# Side-chain swaps in a minibinder against a tautomerase family protein

The target is a tautomerase family protein from Gammaproteobacteria.

Target sequence: MPLLTFDLIEGRTEQEIKTLLDAAHRAVLRAFEVPERDRYQIVHENKAHHMVIDDTGLGLTRSRDLVVVRVYTSPRSEAQKQRFFAILQGELAEHCGLSGDDLMVSIISNQKGDWSFGRGVAQYLTGDL

Starting binder: MSEAVFENLFQLMINNIIQFEKAPGKDKDAQVTVEDVYADVKKDGTPKQIARLEALNAVFEAIYAAKQ

Backbone model:
């Protein structure tokens, strides 16, 4: 089920965005072991001054390639979350050339009953999923 | 498995093993994380990546045994 939102600073091409989304979905599949068809991704391209993401005192060097990812999912274990962060950064580095200093991720946990995929139905509660 | 993903998982394993050394029994999730990384690499790693992981694991097993 995971829904991902990607906040980017504008400037990437359509192909670069496609490559980023494909890499992120591979990370979701590996870390969370969901069906391939469970792909829900939204990209927000922002002007640079609409994103303020400091280095959190970690000595990070953020650039204009900054990617902030929010992940809405049912609860995941600490082990699954740590693997997801590592796998995602690796996929984005390999395929997008993204520095690890440019990736910030937050996981927002909800319940299966908090989802409606369409038709105004909660498919996990009806047993359709 | 891509080399970038493998290197990140390899580092995650090292970091969680070090956490075991600092505070044994206080972070059970670190042990689960190590086991999950091991399983992931065994499933999808190249022979070279698997050999690197197994060599690392053998070193830490020897260090742990020496501290018993």
């Amino acid at each position: 089920m995971p829904l991902l939102t990607f906040d980017l600073i504008e400037g990437r091409t359509e192909q670069e965005i496609k490559t980023l989304l494909d890499a992120a979905h591979r990370a979701v599949l590996r870390a969370f072991e969901v069906p391939e068809r469970d792909r829900y991704q939204i990209v927000h391209e922002n002007k640079a001054h609409h994103m303020v993401i400091d280095d959190t005192g970690l000595g990070l060097t953020r650039s204009r390639d900054l990617v902030v990812v929010r992940v809405y999912t049912s609860p995941r274990s600490e082990a699954q979350k740590q693997r997801f962060f590592a796998i995602l950064q690796g996929e984005l580095a390999e395929h997008c050339g993204l520095s690890g200093d440019d990736l910030m991720v937050s996981i927002i946990s909800n319940q299966k009953g908090d989802w409606s995929f369409g038709r105004g139905v909660a498919q996990y509660l009806t047993g359709d999923l | 498995m891509s080399e970038a993903v493998f290197e990140n998982l390899f580092q995650l394993m090292i970091n969680n093993i070090i956490q075991f050394e600092k505070a044994p029994g206080k972070d059970k999730d670190a042990q689960v994380t190590v086991e999950d990384v091991y399983a992931d690499v065994k499933k999808d790693g190249t022979p070279k990546q698997i050999a690197r992981l197994e060599a690392l694991n053998a070193v830490f097993e020897a260090i742990y045994a020496a501290k018993q």

Every structure and binding outcome described here is a computed prediction, not a measurement.

## The patch around target A79, Q82 and R83

Q: Binder L12, in helix 1, rests against target Q82 and R83. What does the swap L12E do?

A: Predicted affinity decreases sharply, and no reliable bound arrangement emerges. Glutamate might seem a partner for target R83, but leucine probably serves to cover the nonpolar stems of both target side chains. The starting binder remains the template, the best design so far, on which each round builds.

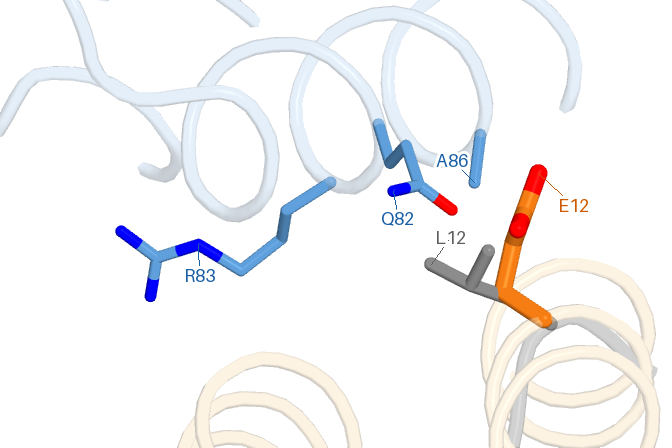
L12E beside target Q82, R83 and A86, with the old side chain gray, the new one orange and target residues blue. Each close-up shows one of several predicted models, with close polar atoms joined by dashes; the description keeps to bonds found in a majority of the models.

Q: In binder helix 2, V32 touches target A79. How does V32Y fare?

A: It ranks lower than the template, and its placement is uncertain. A tyrosine ring may need more room than this spot offers.

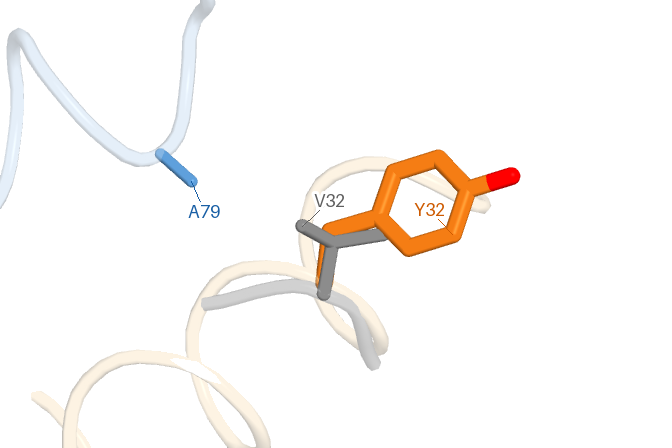
V32Y beside target A79.

Q: What if L12S puts a small polar residue where leucine meets target Q82 and R83?

A: Predicted binding is reduced, with no dependable model of the complex. Serine is probably too short and polar to replace leucine's packing.

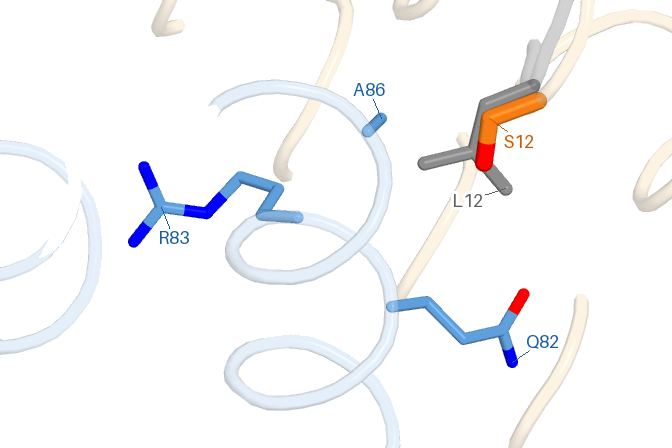
L12S with target Q82, R83 and A86.

Q: Binder M1, at the chain's tip, only grazes target R30, while L12 lies against target Q82 and R83. What comes of M1Q/L12N?

A: The pair is predicted to be very damaging, and the binder cannot be placed reliably. The other swaps at position 12 make asparagine the suspect, but this round does not isolate it.

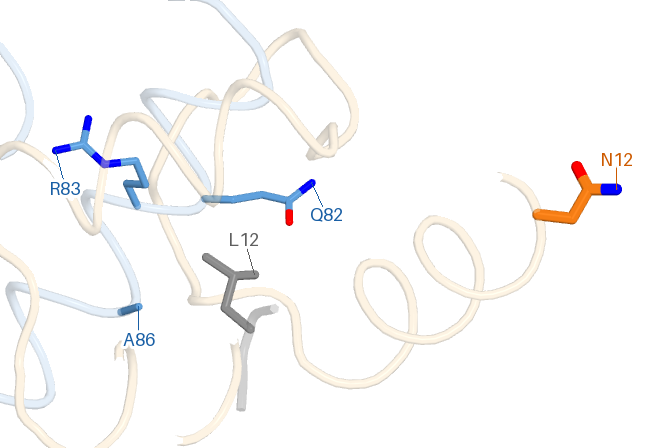
L12N laid onto the template's pose, with target Q82, R83 and A86.

Q: Glutamine is longer than asparagine and lacks glutamate's charge. How does L12Q do at leucine's contact with target Q82 and R83?

A: It is expected to reduce affinity, and the bound geometry is unresolved. Length alone apparently cannot substitute for a hydrophobic tip, so the template keeps L12.

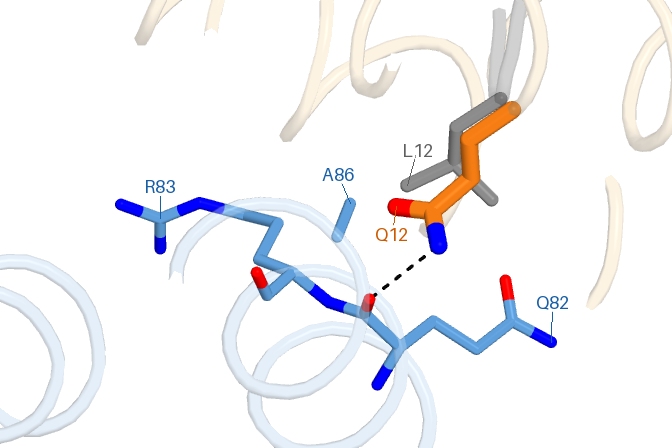
L12Q near target Q82, R83 and A86.

## The binder's N-terminal end and the acids of helix 2

Q: Early in helix 1, binder A4 sits against target G90 and E94. What happens with A4V?

A: The variant ranks lower and has no trustworthy pose. Valine branches close to the backbone, which may suit this helix or its fit to the target poorly.

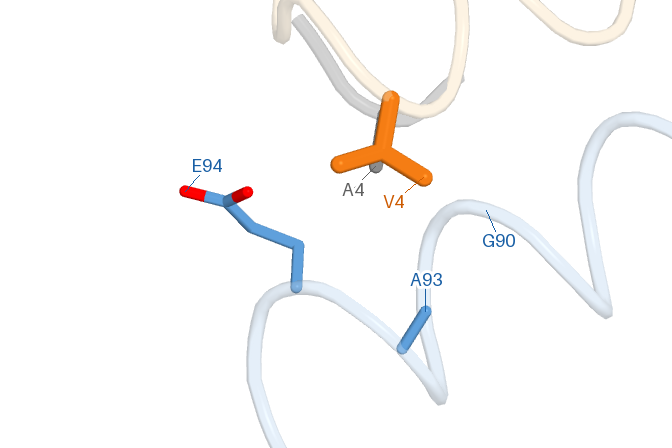
A4V facing target G90, A93 and E94.

Q: In binder helix 2, D29 touches target E78, and D40 forms salt bridges with target R30 and R83. What follows from D29H/D40Q?

A: Predicted binding is about unchanged, and the template stays. Binder H29 hardly reaches target E78, while Q40 trades both bridges for a hydrogen bond to target R83. Binder T33 gains a hydrogen bond to target Q82, and binder D36 now meets target A79 and bridges to R83, perhaps offsetting the losses.

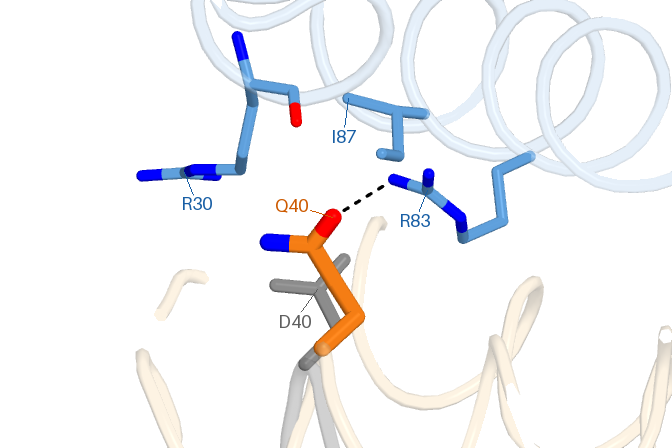
D40Q with target R30, R83 and I87.

Q: On the same helix, binder D36 only brushes target A79 and R83, while D40 pairs with target R30 and R83. What about D36T/D40H?

A: Predicted affinity decreases, and the complex is poorly defined. Unlike the previous round, this one leaves no acid at either position for target R83. That is a plausible cause, though neither swap is tested alone.

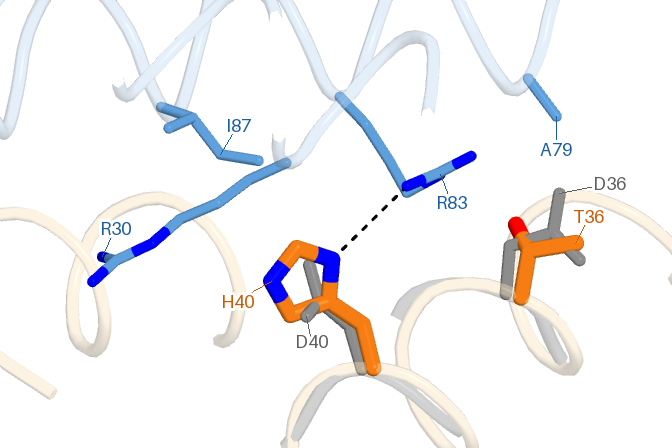
D36T/D40H with target R30, A79, R83 and I87.

Q: Binder S2, in the loop before helix 1, contacts target E94. Where does S2Y rank?

A: It ranks far lower, with no convincing placement. The ring may crowd this end of the interface, or the start of the helix may miss serine, a common capping residue.

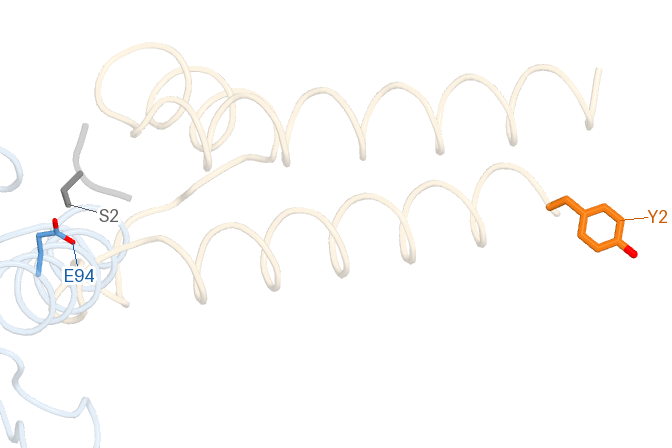
S2Y laid onto the template's pose, beside target E94.

Q: Binder S2 meets target E94, and L9, in helix 1, leans on target I87. What is the effect of S2T/L9R?

A: Predicted binding is greatly reduced, and the pose is in doubt. Threonine resembles serine, whereas arginine brings charge to a hydrophobic contact, so L9R is the likelier cause, although the two cannot be separated here.

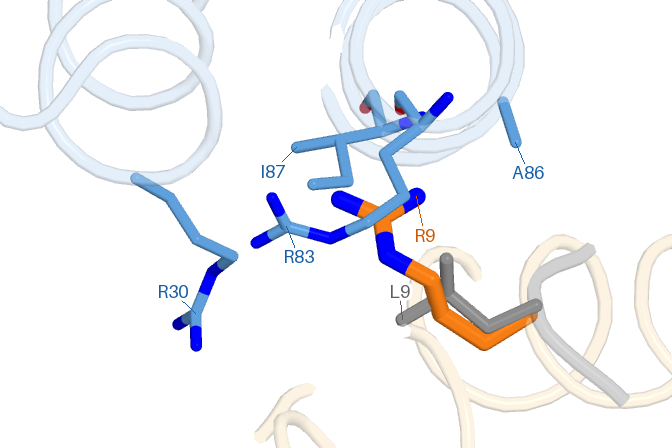
L9R laid onto the template's pose, with target R30, R83, A86 and I87.

Q: In helix 1, binder V5 nestles against target I87, G90 and E91. What does the extra carbon of V5I do?

A: The swap is predicted to be tolerated, ranking about level with the template, which keeps valine. Isoleucine holds on to target G90 and E91 but loses I87, so the added bulk seems to buy nothing.

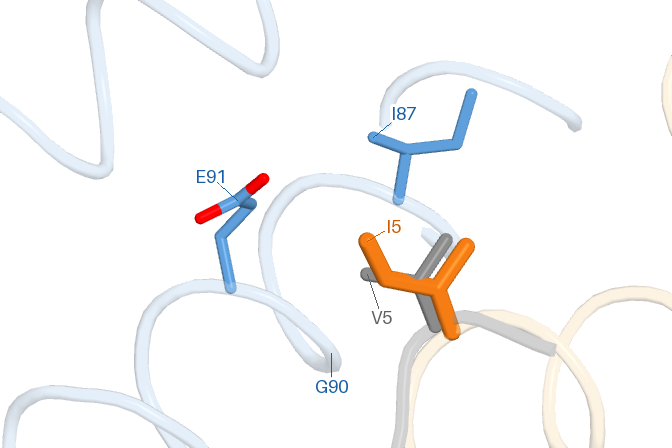
V5I against target I87, G90 and E91.

## Along binder helix 1

Q: Binder Q19, late in helix 1, has no consistent contact with the target. How does Q19R fare?

A: It is expected to enhance affinity and becomes the template. Binder R19 forms a salt bridge with target E78, probably because arginine has both the reach and the charge. Binder D29 now also lies near that glutamate, a possible repulsion that the bridge apparently outweighs.

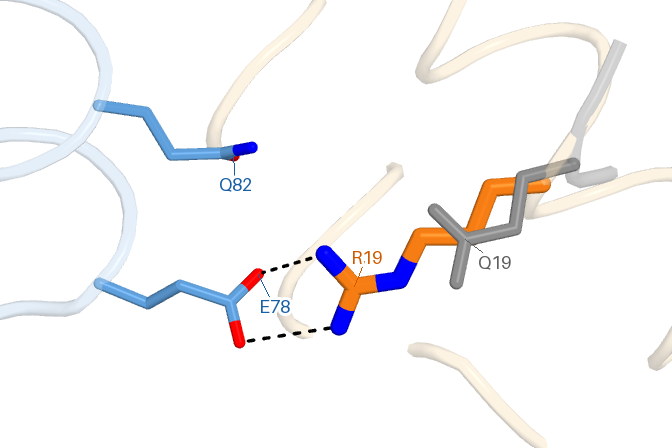
Q19R with target E78 and Q82.

Q: In this template, binder A4 touches only target G90. What happens with A4Y?

A: Predicted affinity increases greatly, and Y4 joins R19 in the template. The tyrosine spreads over target G90, A93 and E94. Glycine has no side chain, so it likely leaves a shallow surface that a flat ring can cover and a branched valine cannot.

Nearby contacts shift too. Binder S2 exchanges packing for a hydrogen bond with target E94, and binder L12 reaches target A86. Binder N8 loses its hydrogen bonds to target Q89 and the A86 backbone, resting against Q89 instead.

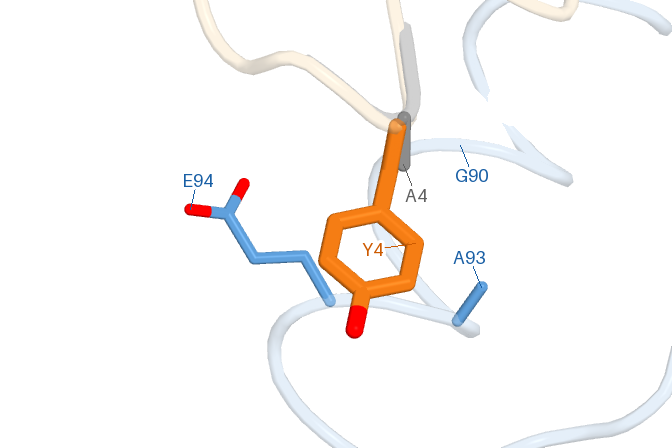
A4Y facing target G90, A93 and E94.

Q: Binder L12 now contacts target Q82, R83 and A86. With Y4 and R19 present, what does L12S do?

A: It ranks far below the template. Serine scarcely reaches target Q82 and A86 and loses R83, although binder D36 gains contact with target A79. The additions at either end of the helix apparently cannot replace hydrophobic packing in its middle.

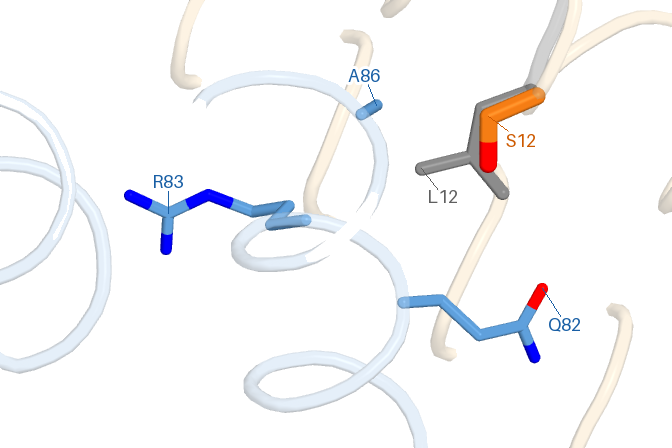
L12S beside target Q82, R83 and A86.

Q: Binder L9 lies against target I87. What if L9A shortens it while keeping it nonpolar?

A: This is predicted to be severely damaging, and no clear binding mode emerges. Alanine probably falls short of the isoleucine, suggesting that size matters here as well as hydrophobicity. The template keeps L9.

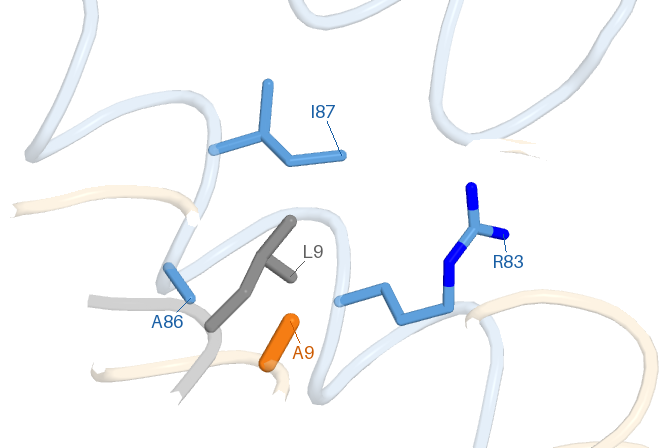
L9A with target R83, A86 and I87.

## Polar positions and the loop between binder helices 1 and 2

Q: Binder N15, in helix 1, has no lasting target contact, and D36, in helix 2, only skims target A79 and R83. What comes of N15D/D36E?

A: Predicted binding is improved, and both swaps enter the template. Binder E36 rests on target A79 and forms a salt bridge with R83, while binder D15 still has no regular partner. Glutamate's extra reach is the likelier explanation, but neither swap is isolated.

Elsewhere, binder N8 trades its packing on target Q89 for its earlier hydrogen bonds, binder D40 settles against target R30, and binder L12 loses target A86.

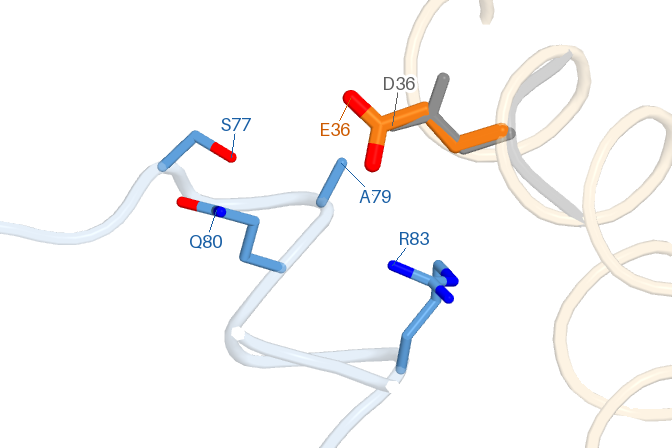
D36E with target S77, A79, Q80 and R83.

Q: Binder P24 sits in the connecting loop and makes no persistent target contact. How does P24D compare?

A: Predicted binding is essentially unchanged, so the template keeps proline. Binder V37 gains contact with target R83, but the aspartate finds no steady partner, which may be why the swap matters little.

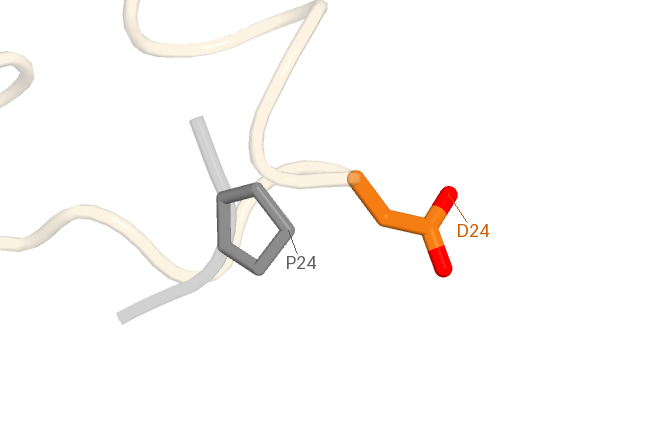
P24D with the old binder laid onto the new pose and no target residue near enough to draw.

Q: Binder N16, in helix 1, makes only glancing contact with target Q82 in this template. What does N16Y do?

A: Predicted affinity decreases steeply, and the swap is not kept. With no credible pose, contacts cannot explain the result, though the ring may be too bulky beside target Q82.

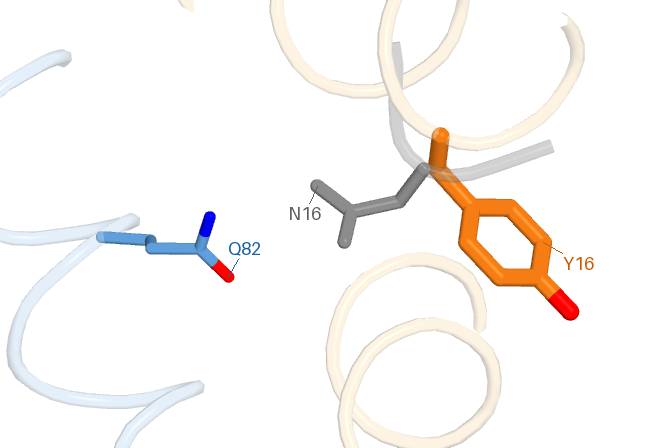
N16Y beside target Q82.

## The whole interface

The best design carries A4Y/N15D/Q19R/D36E. It ranks far higher than the start, and its interface is predicted with confidence.

Final binder: MSEYVFENLFQLMIDNIIRFEKAPGKDKDAQVTVEEVYADVKKDGTPKQIARLEALNAVFEAIYAAKQ

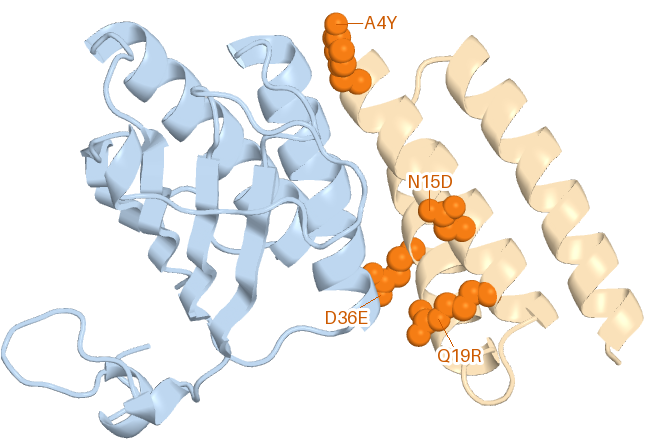
The final complex, with the target pale blue, the binder pale orange and side chains that differ from the start as orange spheres.

The predictions favor a hydrophobic stripe along binder helix 1. It has tyrosine at position 4 over target G90, A93 and E94, valine or isoleucine at 5, leucine at 9 against target I87, and leucine at 12 against target Q82 and R83. Beside it, the small polar binder residues S2 and N8 supply hydrogen bonds.

Around that stripe, they favor complementary charges with enough reach. Binder R19 pairs with target E78, while binder E36, D40 and D44 engage the target's arginines, R30 and R83. The support for E36 comes only in combination with D15.

They disfavor polar or charged residues at binder position 12, shortening L9, and removing the acids at 36 and 40 together. Valine at 4 and tyrosine at 2, 16 or 32 are also best avoided. Among the positions tried, tyrosine is predicted to be advantageous only at 4, where the target's glycine appears to leave room for it.